Antibody variants against a CbrC family protein

The target is a CbrC family protein from Pectobacteriaceae.

Target sequence: MPNPFTASWSRSGNLLCHGNWIIHYQGRVFELPEKYREQHLGTLGIYSVIDPDDELYRDGLDEDDWILENVDWLADCFELHQVPIEECYFRFFYQAVNPQDWRCTSCAGCM

Starting antibody Fv, numbered sequentially along each chain: VH: QVQLVQSGAEVKKPGASVKVSCKAFGYTFRTSAIHWVRQAPGQGLEWVGWIILLIAMKNYAQKFQGRVTMTRDTSISTAYMELSRLRSDDTAVYYCAREIRKRPDDQIWGQGTMVTVSS VL: DIQMTQSPSSVSASVGDRVTIACRASESINTELNWYQQRPGKAPQLLIYAASNLASGVPSRFSGSGSGTDFTLTINSLQPEDFATYYCQQHYSLLYTFGGGTKLEIK

Computed backbone of the complex, before any changes:
Amino acid sequence: MPNPFTASWSRSGNLLCHGNWIIHYQGRVFELPEKYREQHLGTLGIYSVIDPDDELYRDGLDEDDWILENVDWLADCFELHQVPIEECYFRFFYQAVNPQDWRCTSCAGCM
Amino acid sequence: QVQLVQSGAEVKKPGASVKVSCKAFGYTFRTSAIHWVRQAPGQGLEWVGWIILLIAMKNYAQKFQGRVTMTRDTSISTAYMELSRLRSDDTAVYYCAREIRKRPDDQIWGQGTMVTVSS
Amino acid sequence: DIQMTQSPSSVSASVGDRVTIACRASESINTELNWYQQRPGKAPQLLIYAASNLASGVPSRFSGSGSGTDFTLTINSLQPEDFATYYCQQHYSLLYTFGGGTKLEIK
């Protein structure tokens, strides 16, 4: 089954830190809670820019750990957007976000 | 006010299966993890596995892979642990415990269920 | 699996004593270690989480320290109710493990 989520970042280049998540579920807009819209989501994807050995930046989590840390708020989003509350859909979400998650950390990396 | 109530003691023969229940009272079942921990008589604590109640995501200790199945029924706020192909060394008290990852000091333990495996 | 080694396996002490219990992980677990107290015939109770944080309602005579692989639980000025078995437990891995336990007995 192809991943029903698509995720991208609204800005590029030197404007990356001024962007926000653009996420769709089955082609329909999937809105994140306000506090997550303009920041990284803490997947392993952040380590494309941030050194994983830097103890100050130990935010990135693998798929299993990430789901455990985020199941509460993501389930609320799933209900709002009529995504089934099932393990595989949480994994699909992570897999869509993970390759893009470095984009919202680029401003920290440019410092 | 918040509590976990486990099913009663069981006596089983080797080769049988046992299914222990853990019913939650006084809280939202939705986002909790239920851990299963056992303790053989006179022995230490041994982790069996956990299940995330909302999505049935689970992990089992390697020792129990292939013999344990953890399930839940959200409509009655109940988690289950089933252990198959029982052996005499599976004799233990089996505890369930609720963990909430964002509130690590907010743990609730069930009273324990004695499972005795004897020929 | 991450193996947890507790020492000693038992200790005799008197009321008022200071006791230290050690727990060692087979690999680094950062600070992701809990301590539990279990009185005879009772379910375990959380004492310390994240290596050094007291759980709600736990007396200040209990303290935890350590990071990486080496951790300690210290009980200052033992009270009669402290005579129990103590377990460490790591939650760094999704495959949780307990130490073997330390039984604290009255001398």

All structures and binding outcomes here are computed predictions, and none has been tested by experiment.

1. What happens if we change heavy-chain asparagine 59 to lysine, in CDR-H2? The variant is predicted to bind much more tightly than the starting design. Asn59 has no consistent partner, whereas Lys59 forms a salt bridge with target Asp64. A longer, positive side chain reaching this acid probably explains the gain, even though heavy-chain Met57 loses contact with target Ile67. This variant becomes the parent, on which further changes are made.

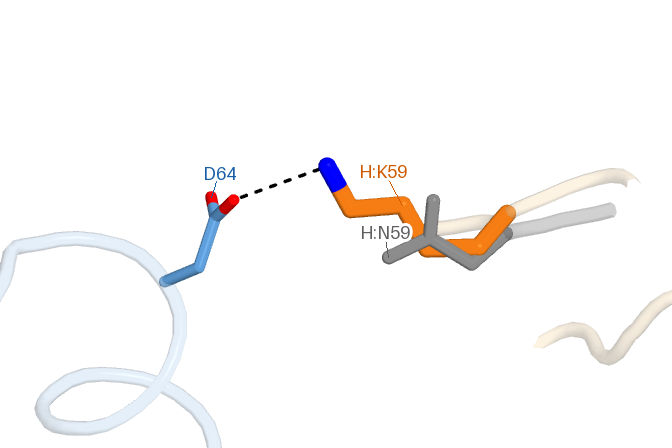
Heavy-chain asparagine 59 to lysine beside target Asp64, with the old side chain gray, the new one orange and the target blue. Throughout, dashed lines are the polar contacts of just the one model drawn; a bond that most other predictions lack is treated as absent in the text.

2. What about heavy-chain isoleucine 52 to proline, in the same loop? Predicted binding is much weaker than the parent's. Both residues rest against target Leu68, but heavy-chain Lys59 switches from target Asp64 to Asp65, and heavy-chain Arg30 loses its salt bridge to target Asp72. Proline restricts the backbone and may disturb how the loop presents its other residues.

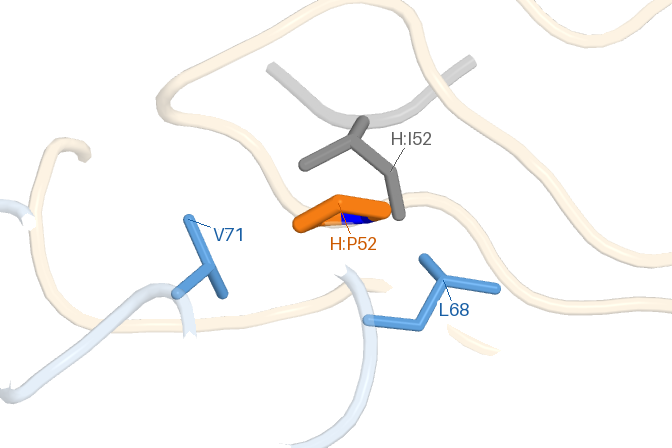
Heavy-chain isoleucine 52 to proline, with target Leu68 and Val71.

3. How does CDR-H2 respond to heavy-chain isoleucine 55 to proline together with alanine 56 to valine? The pair is predicted to bind far worse. In the parent, Ile55 lies against target Val71, Glu87 and Phe90, while Ala56 only grazes Glu87. The variant cannot be placed reliably on the target, so its contacts are unknown. A distorted loop is plausible, but neither change can be singled out.

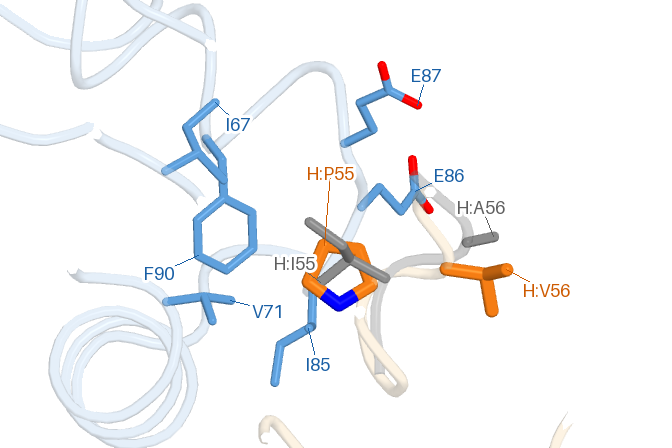
Heavy-chain isoleucine 55 to proline and alanine 56 to valine, near target Val71, Glu87 and Phe90.

4. Suppose we change heavy-chain methionine 57 to tyrosine, also in CDR-H2? This variant is predicted to bind much more weakly. Tyr57 keeps methionine's contacts with target Asp64, Leu68 and Glu87 and adds a hydrogen bond to Asp64, so the contacts do not explain the drop. Perhaps a rigid ring fits here less comfortably than a flexible chain.

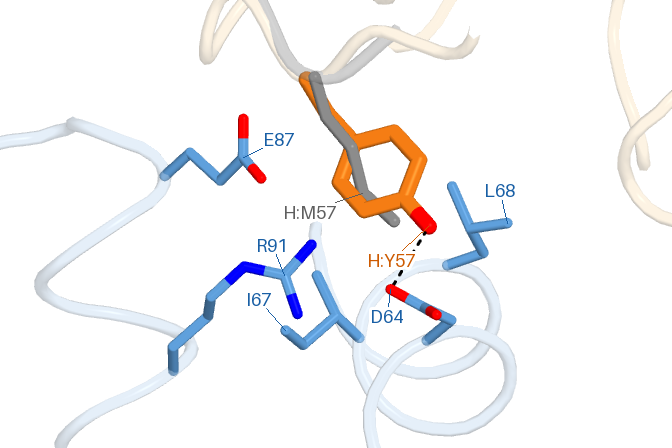
Heavy-chain methionine 57 to tyrosine, among target Asp64, Leu68 and Glu87.

5. What would you expect from heavy-chain methionine 57 to arginine plus heavy-chain arginine 101 to valine, in CDR-H3? The prediction is far weaker binding. The changes remove Met57's hydrophobic chain and the Arg101 side chain, which touches target Leu68 and pairs with target Glu69. No dependable model of the complex emerges, and either change could be responsible.

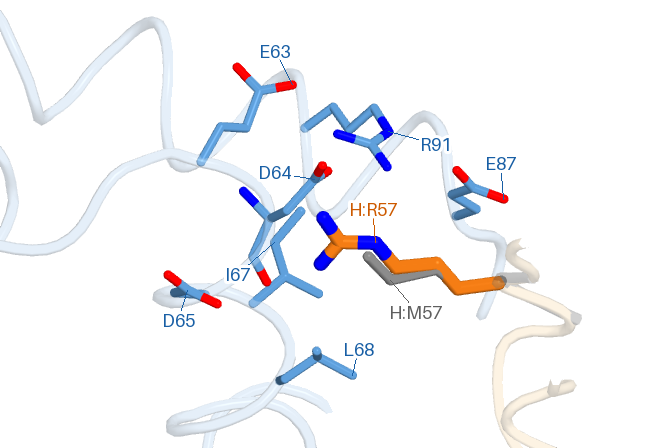
Heavy-chain methionine 57 to arginine, with the variant overlaid on the parent's pose, near target Asp64, Leu68 and Glu87.

6. And if we reverse a charge in CDR-L1, changing light-chain glutamate 32 to lysine? The variant is predicted to bind worse. Glu32 makes no lasting contact, and Lys32 only brushes target Leu61 and Glu69, without a salt bridge. Meanwhile CDR-H2 packing rearranges and heavy-chain Arg30 loses its bridge to target Asp72. Merely bringing positive charge near an acid appears insufficient.

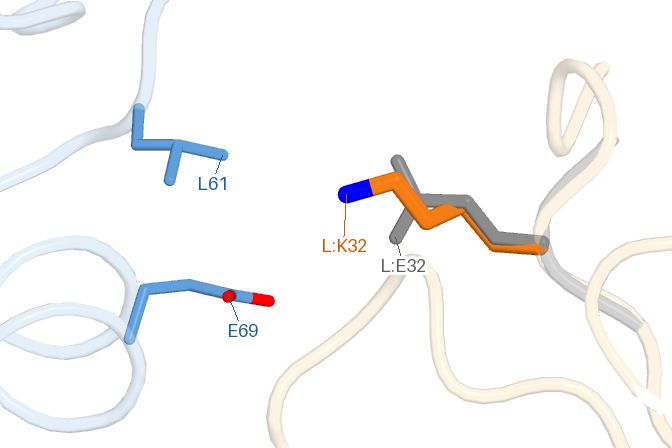
Light-chain glutamate 32 to lysine, with the parent overlaid on the new pose, beside target Leu61 and Glu69.

7. What comes of pairing heavy-chain isoleucine 55 to leucine with light-chain leucine 94 to phenylalanine, in CDR-L3? Together they are predicted to bind more weakly. Leu55 keeps target Val71 and Phe90 but exchanges Glu87 for the target's loop residues Ile85 and Glu86. Leu94 lies against target Asp64 and Leu68, while Phe94 meets Leu61, Asp65 and Leu68. The antibody settles into a different position, which may cost more than the new contacts return.

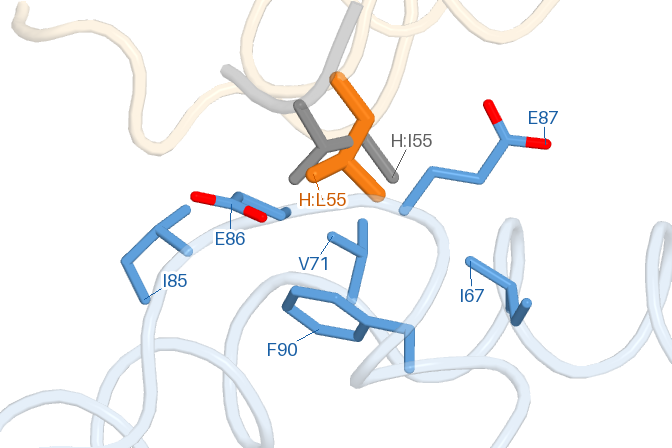
Heavy-chain isoleucine 55 to leucine, with target Val71, Ile85, Glu86, Glu87 and Phe90.

8. How does light-chain leucine 94 to tyrosine fare? It is predicted to bind worse than the parent. Tyr94 retains target Leu68, trades Asp64 for Asp65 and hydrogen bonds to Glu69. The antibody moves, however, separating heavy-chain Ile55 from target Val71 and heavy-chain Met57 from target Leu68. The new bond seems not to compensate for the disturbed packing.

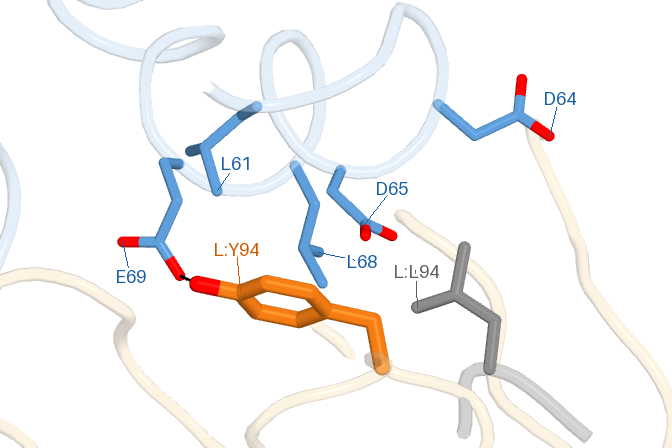
Light-chain leucine 94 to tyrosine, near target Asp64, Asp65, Leu68 and Glu69.

9. What if we combine heavy-chain isoleucine 52 to threonine and methionine 57 to histidine? Binding is predicted to be much weaker. Both parent side chains help cover target Leu68, and both replacements are more polar, which may suit that hydrophobic residue poorly. The modelled placement is too uncertain to check this idea or to divide the effect between the changes.

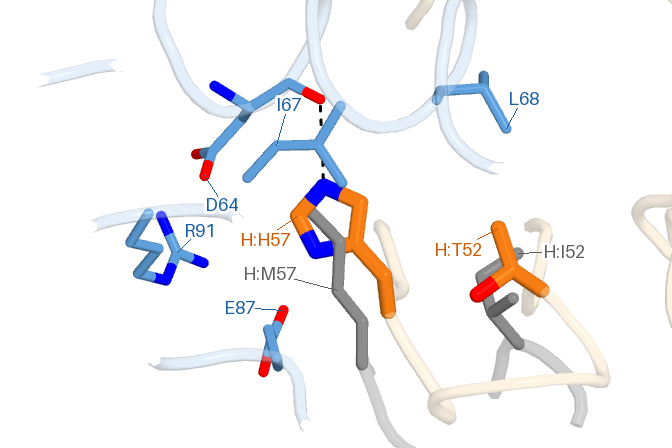
Heavy-chain isoleucine 52 to threonine and methionine 57 to histidine, with target Asp64, Leu68 and Glu87.

10. What does light-chain leucine 94 to phenylalanine do alone? It is predicted to bind more weakly, so it carries a cost even without the heavy-chain change of variant 7. The ring keeps target Leu68 but leaves Asp64 for Asp65 and Glu69, and heavy-chain Arg30 loses its bridge to target Asp72. Taken with tyrosine, this suggests that an aromatic ring is too bulky here.

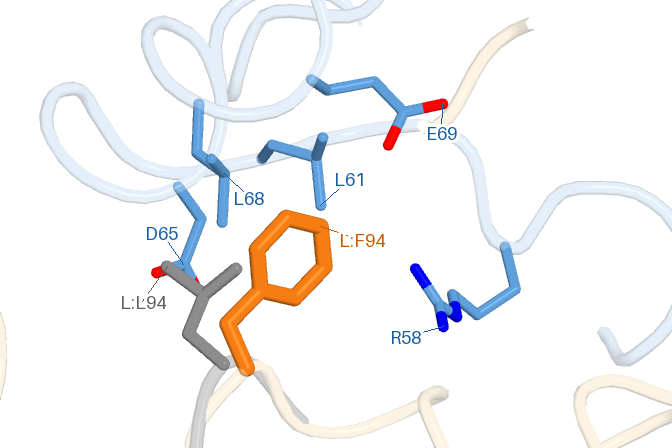
Light-chain leucine 94 to phenylalanine, with the parent overlaid on the new pose, near target Asp65, Leu68 and Glu69.

11. What about smaller residues, with heavy-chain isoleucine 55 to threonine and light-chain leucine 94 to alanine? This combination is predicted to bind far worse. Thr55 retains only target Phe90, while Ala94 gives up target Asp64 and Leu68 for contact and a backbone hydrogen bond with Asp65. The antibody also repositions. Reduced hydrophobic coverage is a likely cause, though each change's share is unknown.

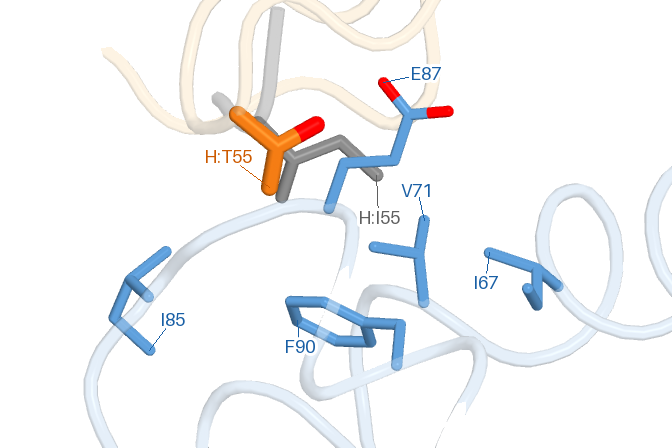
Heavy-chain isoleucine 55 to threonine, with target Val71, Glu87 and Phe90.

12. Where does light-chain leucine 94 to aspartate leave us? The variant is predicted to bind worse. Leucine's packing against target Asp64 and Leu68 disappears, and the new carboxylate sits close to that of Asp64. Lost packing and repulsion between like charges probably both contribute.

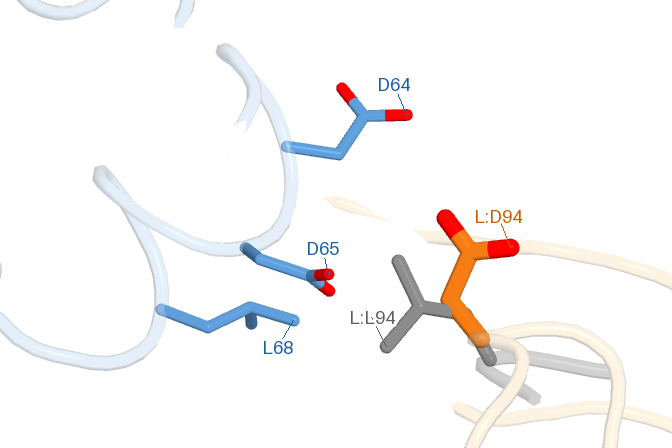
Light-chain leucine 94 to aspartate, beside target Asp64, Asp65 and Leu68.

13. What follows from heavy-chain threonine 31 to serine, in CDR-H1, with heavy-chain isoleucine 55 to leucine? Conservative as they look, the pair is predicted to bind much more weakly. Ser31 stays against target Asp72 and hydrogen bonds to it, but loses threonine's contact with target Val71. Leu55 again trades target Glu87 for Ile85 and Glu86, and heavy-chain Met57 parts from target Asp64. Both changes remove branching next to the backbone, which may matter, but neither is tested alone.

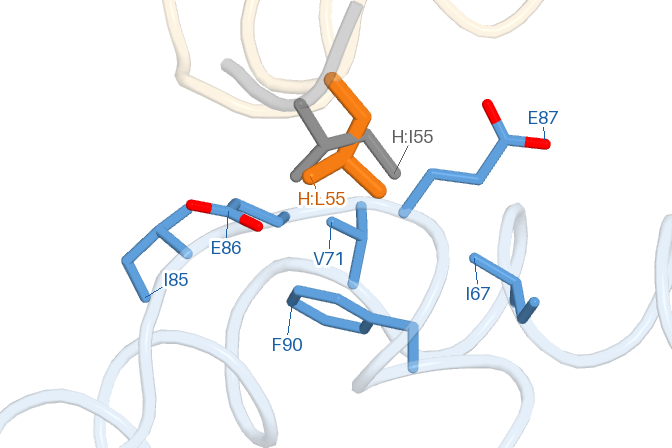
Heavy-chain isoleucine 55 to leucine, among target Val71, Ile85, Glu86, Glu87 and Phe90.

14. How about heavy-chain arginine 30 to tyrosine, in CDR-H1? Weaker binding is predicted. Arg30 forms salt bridges with target Asp72 and Asp76 and a hydrogen bond to the Asp72 backbone, whereas Tyr30 scarcely reaches Asp76. A neutral ring is presumably a poor substitute for a positive charge along this acidic stretch of helix.

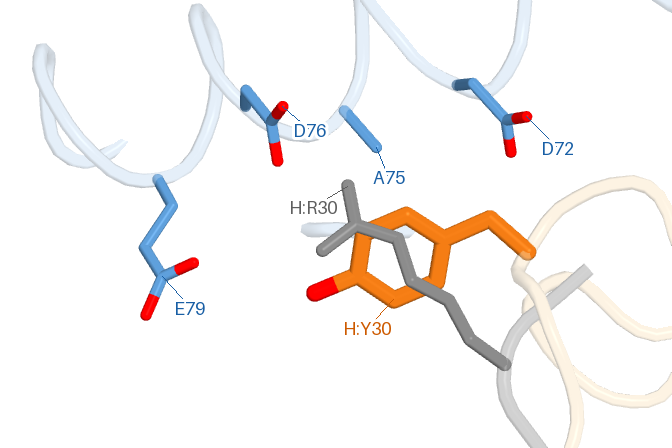
Heavy-chain arginine 30 to tyrosine, facing target Asp72, Asp76 and Glu79.

15. What is the effect of heavy-chain isoleucine 52 to leucine? The variant is predicted to bind better and becomes the parent. Ile52 contacts target Leu68, while Leu52 contacts target Val71. Moving the branch outward preserves size and hydrophobicity, and it may give a closer fit to Val71 while other antibody residues continue to cover Leu68.

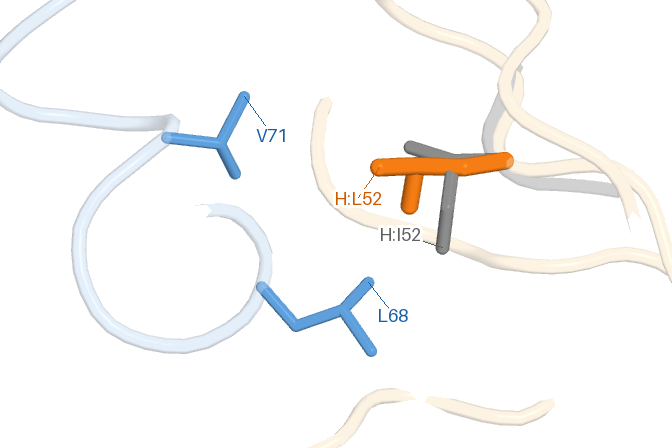
Heavy-chain isoleucine 52 to leucine, with target Leu68 and Val71.

16. What do we get from heavy-chain alanine 33 to isoleucine, in CDR-H1, and heavy-chain leucine 54 to valine, in CDR-H2? The pair is predicted to bind more tightly, and both changes pass into the parent. Ile33 lightly touches target Leu68, where Ala33 has no regular partner. Val54 keeps target Val71 but releases Ile85. Heavy-chain Ile55 gains target Glu86, while heavy-chain Arg101 loses its bridge to target Glu69. These mixed contacts do not clearly explain the gain, and neither change can claim it alone.

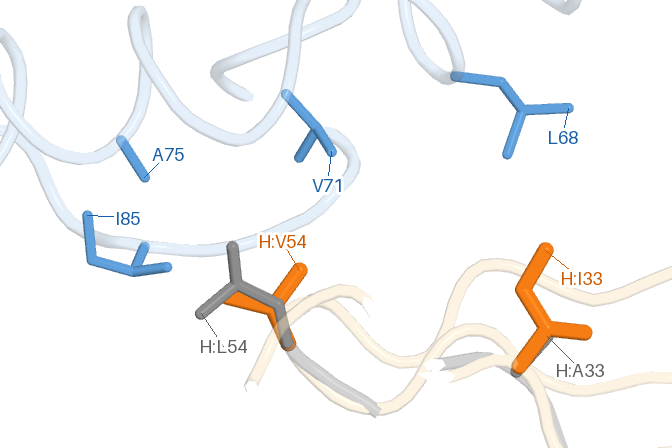
Heavy-chain alanine 33 to isoleucine and leucine 54 to valine, near target Leu68, Val71 and Ile85.

17. How does this parent respond to heavy-chain methionine 57 to histidine alone? The variant is predicted to bind far worse. His57 adds hydrogen bonds to target Glu87 and the Asp64 backbone but lacks methionine's contact with Leu68, and heavy-chain Ile55 loses target Val71. As with tyrosine, extra hydrogen bonding seems unable to replace the fit of a flexible, nonpolar chain.

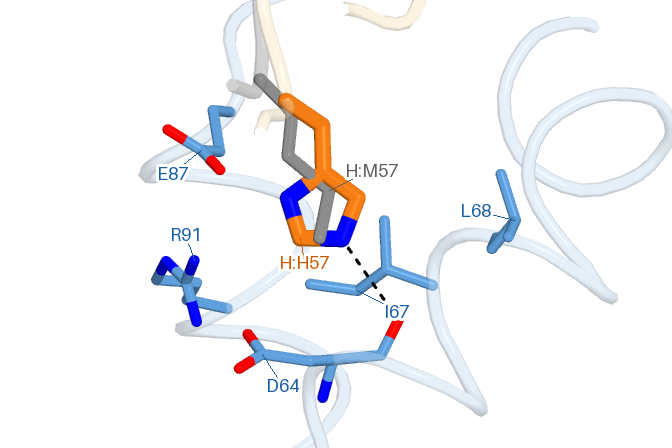
Heavy-chain methionine 57 to histidine, among target Asp64, Ile67, Leu68 and Glu87.

18. What happens with heavy-chain leucine 52 to tyrosine? Predicted binding is much weaker than the parent's. Tyr52 keeps target Val71 and adds Leu68, but heavy-chain Ile55 loses target Ile85 and Glu86, and heavy-chain Arg30 loses its bridge to target Asp72. The larger ring may gain its contact by crowding its neighbours.

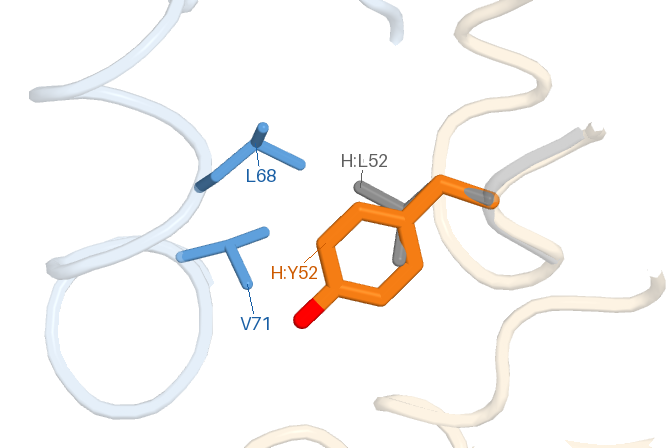
Heavy-chain leucine 52 to tyrosine, with target Leu68 and Val71.

The best design overall is variant 16, which is predicted to bind far better than the start, with a confidently modelled interface. It carries heavy-chain alanine 33 to isoleucine, isoleucine 52 to leucine, leucine 54 to valine and asparagine 59 to lysine.

Final sequence: VH: QVQLVQSGAEVKKPGASVKVSCKAFGYTFRTSIIHWVRQAPGQGLEWVGWILLVIAMKKYAQKFQGRVTMTRDTSISTAYMELSRLRSDDTAVYYCAREIRKRPDDQIWGQGTMVTVSS VL: DIQMTQSPSSVSASVGDRVTIACRASESINTELNWYQQRPGKAPQLLIYAASNLASGVPSRFSGSGSGTDFTLTINSLQPEDFATYYCQQHYSLLYTFGGGTKLEIK

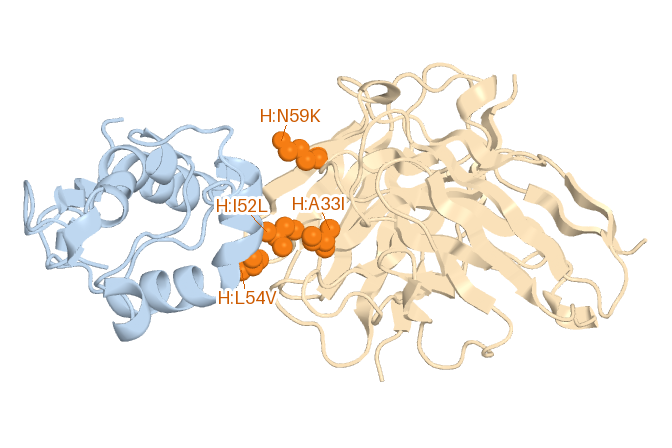
The whole final complex, with the target pale blue, the antibody pale orange and side chains that differ from the start as orange spheres.

So what does this target want from a binder? The predictions favor a hydrophobic centre flanked by well-placed positive charges. On the heavy chain, Trp50, Met57 and Arg101 cover target Leu68, Leu52 and Val54 meet target Val71, and Ile55 spans target Val71, Phe90 and Ile85 through Glu87. Light-chain Leu94 adds packing against target Asp64 and Leu68. Around this centre, heavy-chain Lys59 pairs with target Asp64, heavy-chain Arg30 pairs with target Asp72, Asp76 and Glu79, and heavy-chain Lys102 hydrogen bonds to the backbone of target Glu69.

Among the side chains tried, the predictions favor long, positive ones at heavy-chain 30 and 59, flexible methionine at heavy-chain 57, and leucine at heavy-chain 52 and light-chain 94. Support for heavy-chain Ile33, Val54 and Ile55 comes only from combined changes. The predictions argue against proline or tyrosine at heavy-chain 52, aromatic rings at heavy-chain 57 or light-chain 94, an acid beside target Asp64, and lysine at light-chain 32. In the hydrophobic centre, they favor a well-fitting nonpolar side chain over an extra hydrogen bond.